# Changing a nanobody against a BetI-type repressor domain

The nanobody covers a largely helical surface on a Streptomycetaceae protein containing a BetI-type transcriptional repressor C-terminal domain. Tryptophans, leucines and other hydrophobic residues line this surface, with charged side chains among them. All structures and binding changes described here are computational predictions, not measurements.

Target sequence: MLSRQVPARERLDAFVDLYLPDGHRDPRWTLWLEVWNRSTTADDETRVRQRELELAWHRDLVALLAEGISRGEFRAVDADRFAVRTRALLDGFGTYLVVGLPGIDREQVLGHVGEHLDTSLLPASSI

Starting nanobody: DVQLVESGGGLVQAGGSLGLSCAASGTTSRIPIMGWYRQAPGKQREMVATSSITGNTEYADSAKGRFTISRDNAKNTVYLQMNSLKPEDTAVYYCNYVLLGPFGLALEYWGQGTQVTVSS

Backbone model:
Amino acid sequence: MLSRQVPARERLDAFVDLYLPDGHRDPRWTLWLEVWNRSTTADDETRVRQRELELAWHRDLVALLAEGISRGEFRAVDADRFAVRTRALLDGFGTYLVVGLPGIDREQVLGHVGEHLDTSLLPASSI
Amino acid sequence: DVQLVESGGGLVQAGGSLGLSCAASGTTSRIPIMGWYRQAPGKQREMVATSSITGNTEYADSAKGRFTISRDNAKNTVYLQMNSLKPEDTAVYYCNYVLLGPFGLALEYWGQGTQVTVSS
């Protein structure tokens, strides 16, 4: 996924795979849910650096999208707004997976995310 | 929970080379952002090089062409190869490890620092 010569769509798949939990009770995502719960009750002064770090995460996704747009591999979309929407989708489905929501598995989630990316980013003629 | 151990600092003549390494323990589950920062006496800490979760690297202008960041994700270890060292590279070098999570969350860790001294 790290090679810049790999198609942007495949790099985006690698990003999604890295982001999502492996499934129910994924230990890393279970930890992040606990961190999230504590952050809703934590003092604001401890989170100044957190906002800087959040921008770095978002920036990496925007850069990946912008590269795909510049290469003509993706439609010309607003990469920043698209990244916001995509991260929200990943957070939602990731939560479903880690809590073990019945009827939802990783293959289905990857299918949903993949469809979102294909229909939103790929030129219609490449379908 | 994450602990960072730097090594490889020391004294070197101008024009020489040093390799720094930083091993992370306490988590192995995702590819973090890893980086190197430095602080010279009387100066602010500054970024030297970073490696993002997608493999993008960034270098300070002062490091470009001379320093190379690399990583071994299996060992949770980041390296900084420093070549063509100059006296102005003298500083304490800190490794930086950032776990990025969902919901816009991150956890940041710093090493204790390793001294690099470049004599003229």
């Amino acid at each position: 996924m790290l090679s810049r010569q790999v198609p942007a769509r495949e790099r985006l798949d690698a990003f999604v795979d890295l982001y999502l939990p492996d499934g129910h009770r994924d230990p890393r995502w279970t930890l992040w849910l606990e961190v999230w719960n504590r952050s809703t009750t934590a003092d604001d002064e401890t989170r100044v650096r957190q906002r800087e770090l959040e921008l770095a995460w978002h920036r990496d996704l925007v850069a990946l999208l912008a590269e795909g747009i510049s290469r003509g591999e993706f439609r010309a979309v607003d990469a920043d707004r698209f990244a916001v929407r995509t991260r929200a989708l990943l957070d939602g489905f990731g939560t479903y997976l880690v809590v073990g929501l019945p009827g939802i598995d990783r293959e289905q989630v990857l299918g949903h995310v993949g469809e979102h990316l294909d229909t939103s980013l790929l030129p219609a003629s490449s379908i | 929970d994450v602990q960072l151990v730097e090594s490889g600092g020391g004294l070197v003549q101008a024009g020489g080379s040093l390799g720094l390494s930083c091993a992370a323990s306490g988590t192995t589950s995702r590819i973090p952002i890893m980086g190197w920062y430095r602080q010279a006496p009387g100066k602010q800490r500054e970024m030297v090089a970073t490696s993002s979760i997608t493999g993008n690297t960034e270098y300070a202008d002062s490091a470009k062409g001379r320093f190379t960041i690399s990583r071994d994700n299996a060992k949770n270890t980041v390296y900084l190869q420093m070549n063509s060292l100059k006296p102005e590279d003298t500083a304490v070098y800190y490794c930086n490890y950032v776990l990025l999570g969902p919901f816009g969350l991150a956890l940041e860790y710093w090493g204790q620092g390793t001294q690099v001294t470049v004599s003229s």

Numbering runs sequentially along each chain, without an antibody scheme. Each design alters the nanobody's running best, initially this starting sequence, and is compared with it.

## Design 1: L105I/A106F

In CDR3, Leu105 rests against target Trp32, Val35 and Trp36, while Ala106 touches target Leu53 and hydrogen-bonds to Gln50 through its backbone. Computed binding goes down with L105I/A106F. No reliable pose emerges, perhaps because the branched isoleucine or bulky phenylalanine fits poorly.

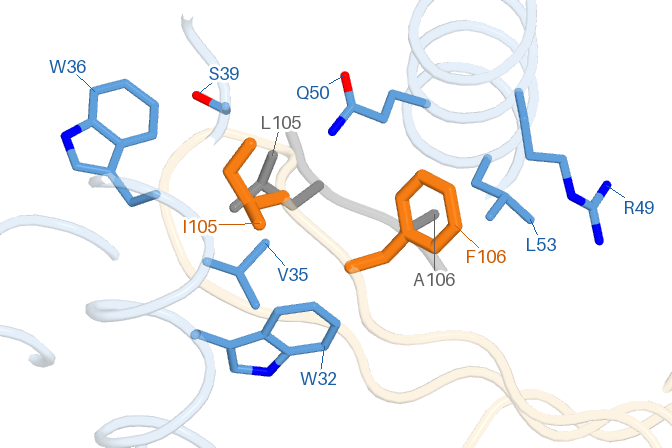
L105I/A106F near target Trp32, Trp36 and Leu53, with old side chains gray, new ones orange and target residues blue. The close-ups each come from a single predicted structure, whose polar contacts are dashed; the text counts only contacts that most of the models share.

## Design 2: R30N/G101K

Arg30 in CDR1 contacts target Leu18 and the like-charged Arg28; Gly101 in CDR3 grazes target Tyr19, Trp32 and Trp57. R30N/G101K brings a predicted loss. The placement is uncertain, and lysine may be hard to accommodate among those rings.

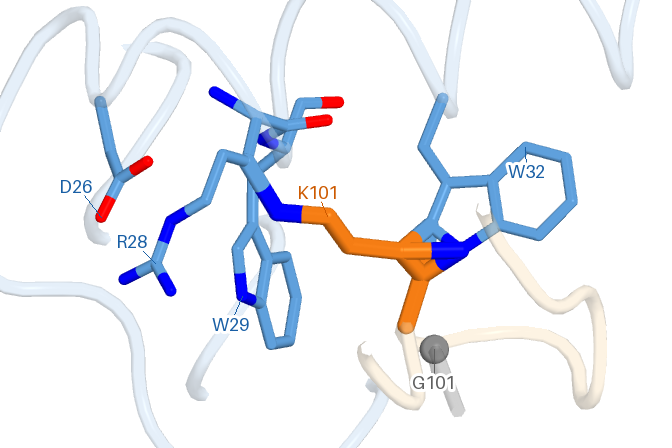
G101K near target Arg28, Trp29 and Trp32.

## Design 3: G104P/L105Y

G104P/L105Y replaces a glycine whose backbone bonds to target Gln50, along with the leucine beside target Trp32 and Trp36. The design scores below the running best and lacks a dependable pose. Proline restricts the backbone and has no amide hydrogen, which could disrupt the loop.

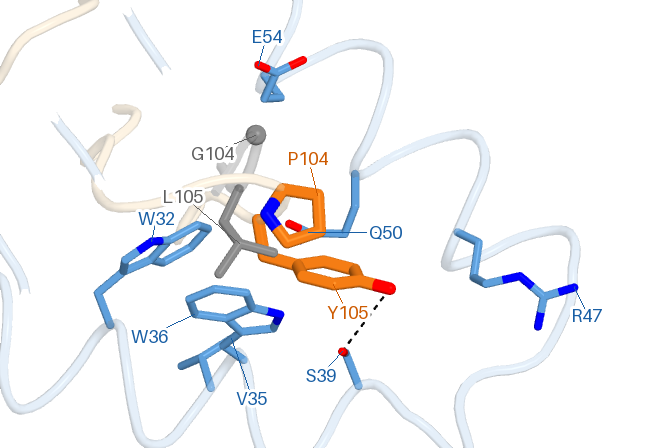
G104P/L105Y near target Trp32, Trp36 and Gln50.

## Design 4: N56D/L100D/L105I

Asn56 in CDR2 brushes target Arg4 and Arg11, Leu100 lies against target Trp57, and Leu105 meets target Trp32 and Trp36. With N56D/L100D/L105I, the modelled interface deteriorates. No clear pose results; burying aspartate against tryptophan is one plausible cost.

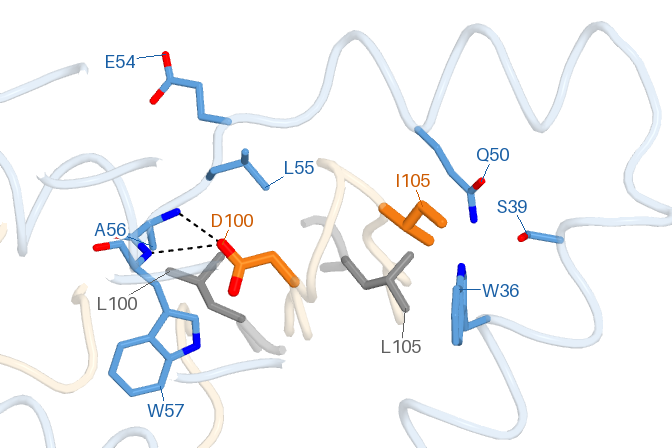
L100D and L105I near target Trp36 and Trp57.

## Design 5: P102N/F103S

Pro102 nestles among target Tyr19, Trp29 and Trp32, and Phe103 contacts target Leu33, Trp36 and Asp91. P102N/F103S lowers computed binding, leaving the placement unresolved. Small polar residues probably cannot replace these two nonpolar rings.

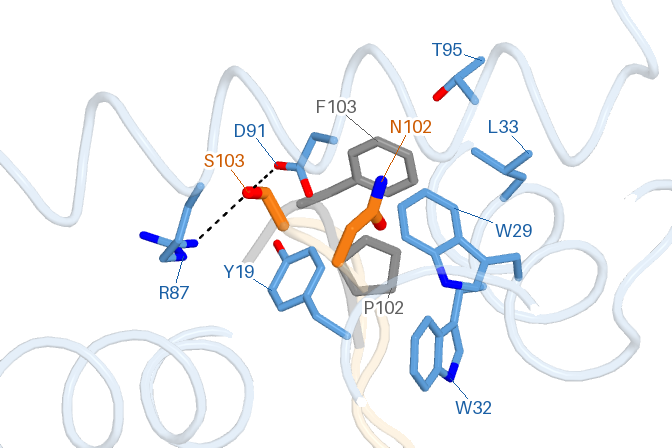
P102N/F103S near target Tyr19, Trp29, Trp32 and Asp91.

## Design 6: G55K/F103I/L107Q

Gly55 has no lasting contact, Phe103 sits by target Leu33 and Trp36, and Leu107 touches target Trp32. The result of G55K/F103I/L107Q is a predicted loss. Without a trustworthy pose, reduced hydrophobic packing is only a possible explanation.

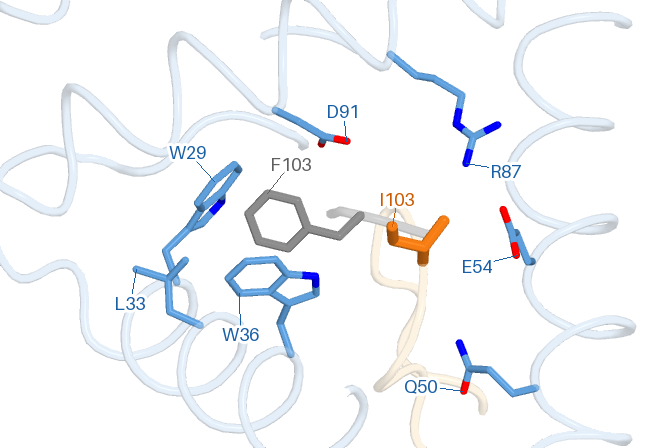
F103I overlaid on the earlier pose, near target Leu33, Trp36 and Asp91.

## Design 7: P32F/I53F/E108D

Pro32 in CDR1 makes no stable contact, and Ile53 in CDR2 touches target Phe15 and Trp57. Glu108 in CDR3 forms a salt bridge with target Arg49. P32F/I53F/E108D produces a large predicted gain and becomes the running best.

Phe32 now reaches target Phe15, Leu18, Trp57 and Asp60, while Phe53 lies against target Leu2, Ala14 and Leu18. Asp108 keeps the salt bridge. The two rings probably cover the hydrophobic patch more fully, although no change is tested alone.

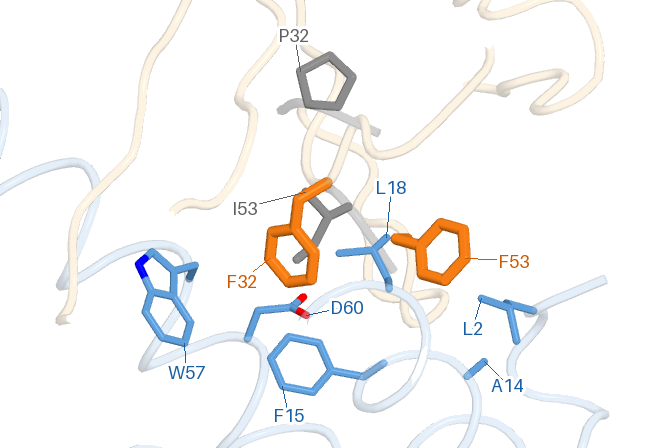
P32F and I53F near target Ala14, Phe15, Leu18 and Trp57.

## Design 8: I33R/N56S

Ile33 in CDR1 skims target Ala56, while Asn56 now hydrogen-bonds to target Asp60. Computed binding goes up with I33R/N56S, and both changes are carried forward.

Ser56 gives up those bonds and Arg33 approaches the like-charged target Arg49, so their own contacts do not explain the gain. It may come from elsewhere: Phe53 picks up target Phe15, and the Gly104 backbone bonds to target Trp57.

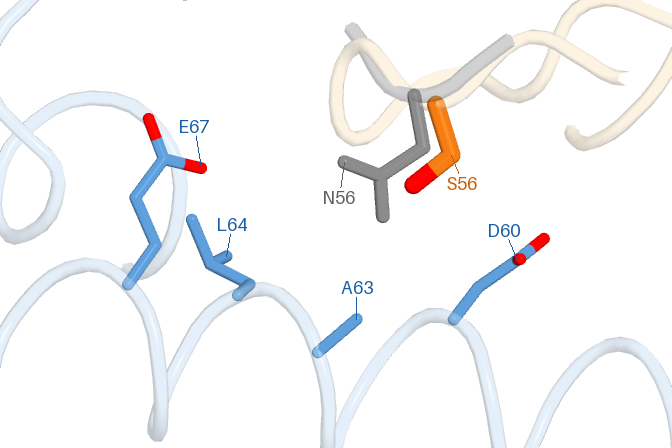
N56S near target Asp60, Ala63 and Leu64.

## Design 9: F32L/P102Y

Phe32 occupies the patch around target Phe15 and Trp57, and Pro102 rests on target Trp29 and Trp32. F32L/P102Y scores far below the running best, with no credible pose. Leucine may underfill the first site, or tyrosine may crowd the second.

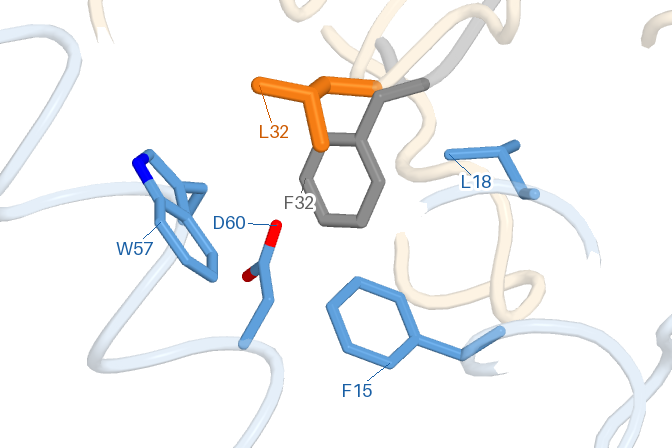
F32L overlaid on the earlier pose, near target Phe15, Leu18 and Trp57.

## Design 10: F103A/G104Y/D108T

Phe103 makes backbone bonds to target Tyr19 and Asp91, Gly104 makes one to target Trp57, and Asp108 pairs with target Arg49. The modelled interface deteriorates sharply under F103A/G104Y/D108T.

The pose shifts: Tyr104 finds target Trp32, Val35 and Thr46, but Ala103 hardly reaches the target and Thr108 loses contact. The new packing apparently cannot replace the lost polar anchors.

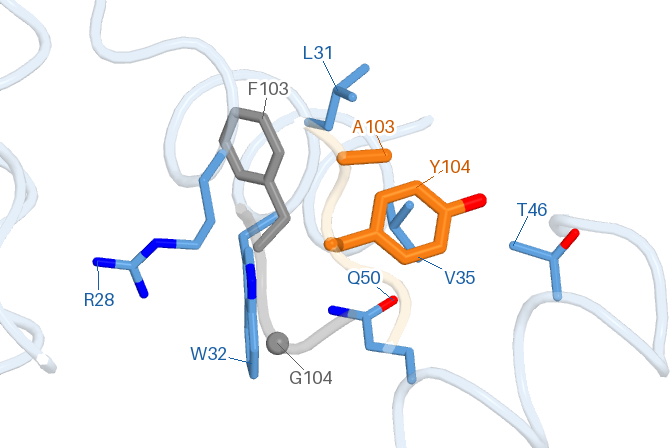
F103A/G104Y near target Arg28, Trp32 and Val35, with the old binder overlaid on the new pose.

## Design 11: R33E/F53Y/P102S

Arg33 lies near target Arg49, Phe53 covers target Leu2, Ala14, Phe15 and Leu18, and Pro102 meets target Trp29 and Trp32. R33E/F53Y/P102S gives a large predicted loss. No pose is convincing, and added polarity at two hydrophobic sites may be responsible.

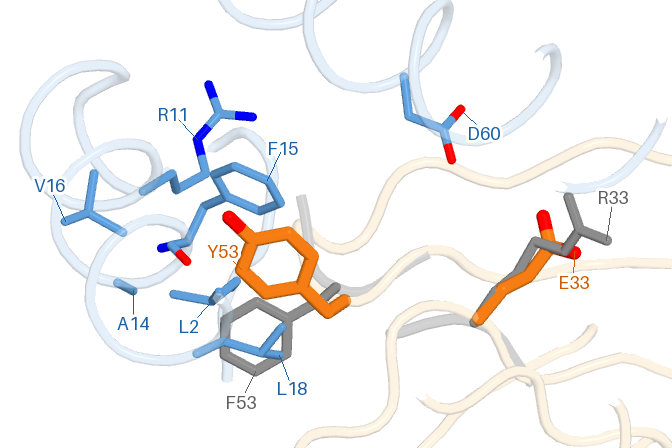
R33E/F53Y overlaid on the earlier pose, near target Phe15, Leu18 and Asp60.

## Design 12: F53P/L100G

F53P/L100G replaces the CDR2 phenylalanine beside target Ala14 and the leucine contacting target Phe15, Tyr19 and Trp57. Computed binding goes down steeply.

Pro53 retains only target Leu18, and Gly100 only a backbone bond to target Arg28. CDR3 also loses backbone bonds to target Tyr19 and Trp57, suggesting that hydrophobic packing helps position the loop.

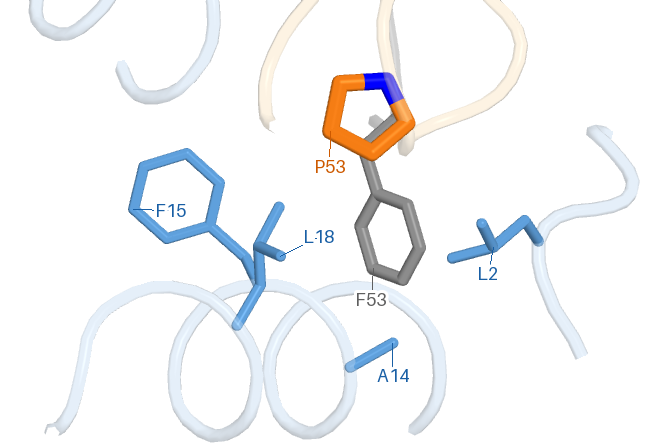
F53P near target Leu2, Ala14, Phe15 and Leu18.

## Design 13: F53I/V98D

F53I/V98D restores the original isoleucine near target Leu18 and replaces a CDR3 valine that leans on target Leu53. It scores well below the running best and has no settled pose. Either the smaller side chain or a charge beside leucine could be costly.

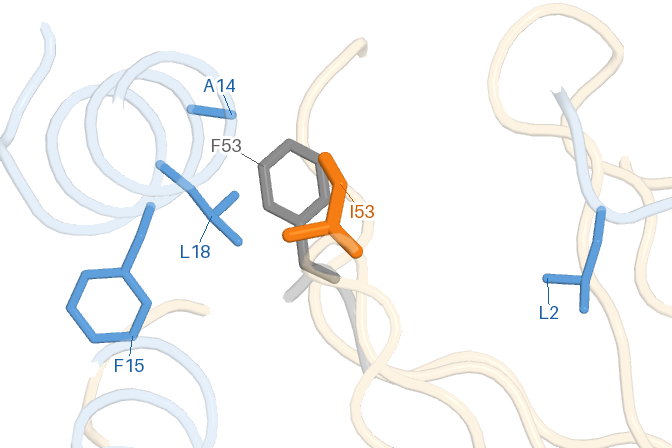
F53I near target Leu2, Ala14, Phe15 and Leu18.

## Design 14: S56P/N96E/D108K

Ser56 grazes target Asp60 and Ala63, while Asn96 and Asp108 both engage target Arg49, by hydrogen bond and salt bridge respectively. A large predicted loss follows S56P/N96E/D108K.

Pro56 only brushes target Arg4, and neither Glu96 nor Lys108 holds target Arg49. Putting a positive charge where the arginine had an acidic partner probably contributes.

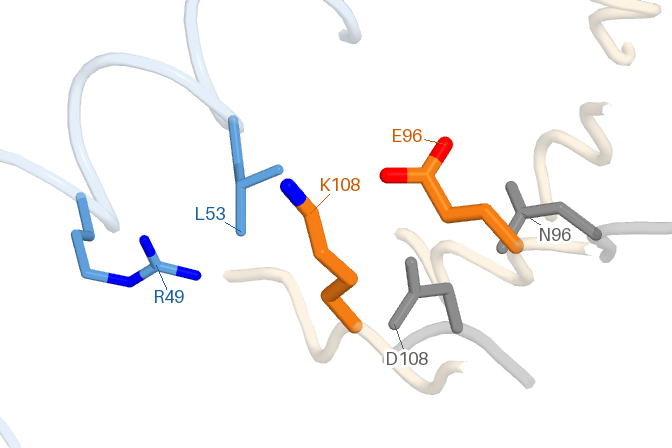
N96E and D108K near target Arg49 and Leu53.

## Design 15: F32M/S56I

Phe32 contacts target Phe15, Leu18, Trp57 and Asp60, whereas Ser56 has only glancing contacts. With F32M/S56I, computed binding goes down.

Ile56 gains target Ala63, but Met32 makes no lasting contact, and CDR3 loses backbone bonds to target Tyr19 and Arg28. A flexible chain seems a poor substitute for the ring.

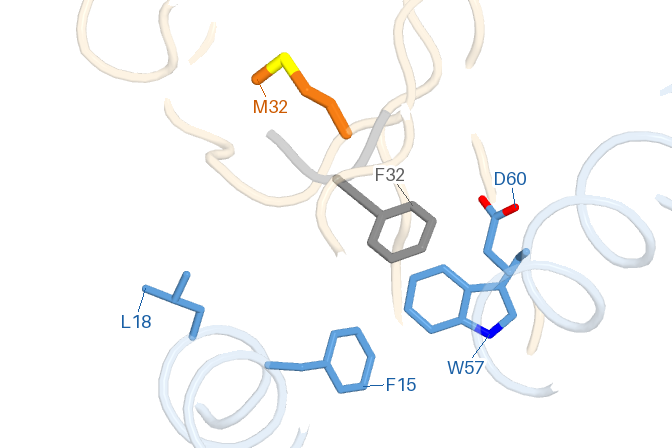
F32M near target Phe15, Leu18, Trp57 and Asp60.

## Design 16: R30M/F53Y

Arg30 now forms a salt bridge and a hydrogen bond with target Asp17; Phe53 sits by target Ala14 and Leu18. The modelled interface deteriorates with R30M/F53Y.

Both new residues touch target Phe15 and Leu18, but the links to target Asp17 vanish, as do CDR3 backbone bonds to target Tyr19 and Arg28. Nonpolar contact apparently does not compensate.

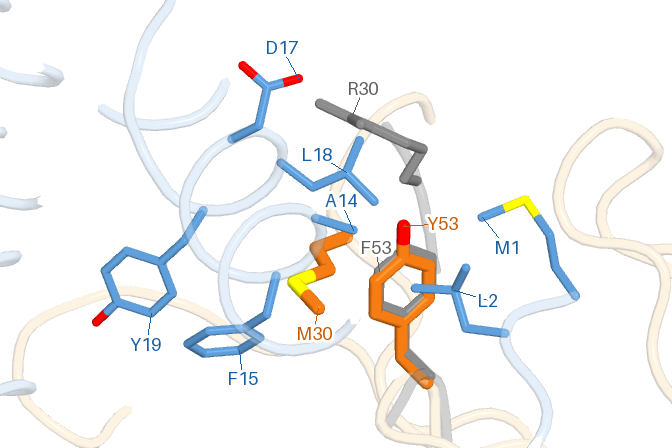
R30M/F53Y near target Phe15, Asp17 and Leu18.

## Design 17: R33T/G101F/A106D

Arg33 neighbors target Arg49, the Gly101 backbone bonds to target Tyr19, and Ala106 touches target Leu53. R33T/G101F/A106D scores far below the running best. Its placement is unreliable; phenylalanine may crowd the loop, and aspartate may suit the leucine poorly.

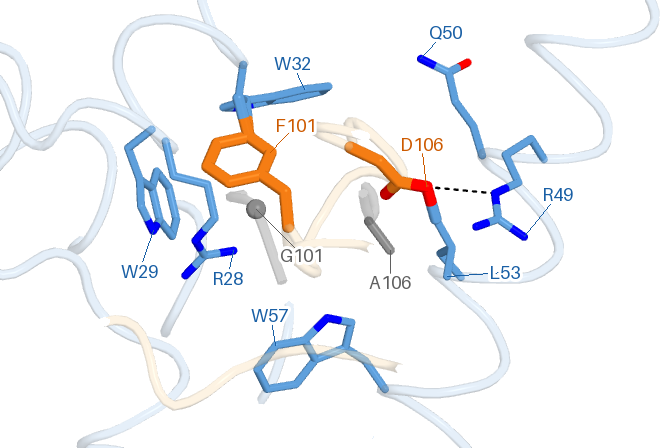
G101F and A106D near target Trp29, Trp32 and Leu53.

## Design 18: S29F/S52T

Ser29 in CDR1 lightly touches target Arg28, as Ser52 in CDR2 does target Asp60. S29F/S52T yields a predicted gain, and both changes are kept.

Phe29 lies against target Pro27 and Arg28, and Thr52 against target Asp60. Thr54 and Ser56 engage target Arg11, although Phe53 loses target Leu2 and Phe15. The larger residues probably fill spare room at the rim.

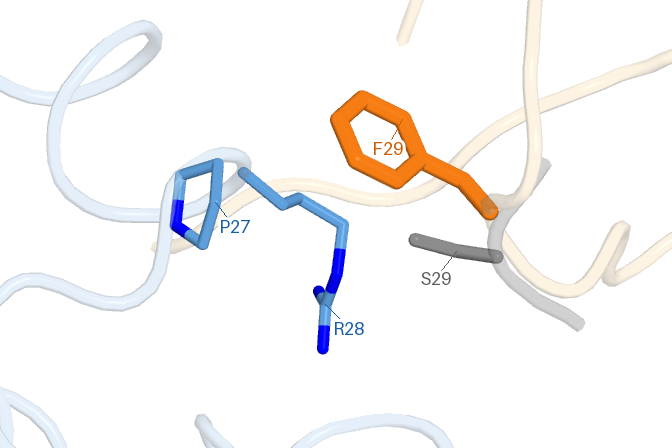
S29F near target Pro27 and Arg28.

## The resulting nanobody

Design 18 is the overall best, carrying S29F/P32F/I33R/S52T/I53F/N56S/E108D. It scores far above the start and has a confidently predicted interface, in which Arg33 forms a salt bridge with target Asp60.

Final sequence: DVQLVESGGGLVQAGGSLGLSCAASGTTFRIFRMGWYRQAPGKQREMVATSTFTGSTEYADSAKGRFTISRDNAKNTVYLQMNSLKPEDTAVYYCNYVLLGPFGLALDYWGQGTQVTVSS

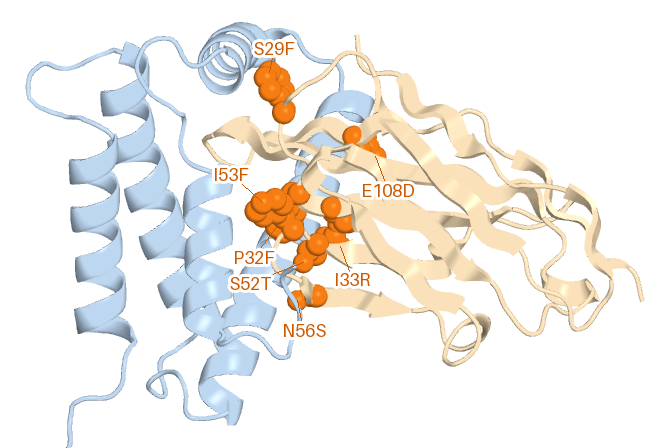
The final complex, with the target pale blue, the nanobody pale orange and changed side chains as orange spheres.

## What this target wants from a binder

The predictions favor an intact hydrophobic CDR3. Nanobody Leu100, Pro102, Phe103, Leu105 and Leu107 cover the aromatic-rich surface around target Tyr19, Trp32 and Trp57, while Val98 and Ala106 meet target Leu53. Glycines at nanobody positions 101 and 104 supply backbone hydrogen bonds.

In CDR1 and CDR2, they favor phenylalanine at positions 32 and 53, over the patch formed by target Ala14, Phe15, Leu18 and Trp57, and at 29, beside target Pro27. Small polar residues suit nanobody positions 52, 54 and 56. Around this core, nanobody Arg30, Arg33 and Asp108 complement target Asp17, Asp60 and Arg49, respectively.

Because changes came in groups, individual contributions remain uncertain. Taken together, the predictions argue against charged or polar replacements in the hydrophobic core, bulky residues at the CDR3 glycines, smaller residues in place of the contacting rings, and removing the acidic partner of target Arg49.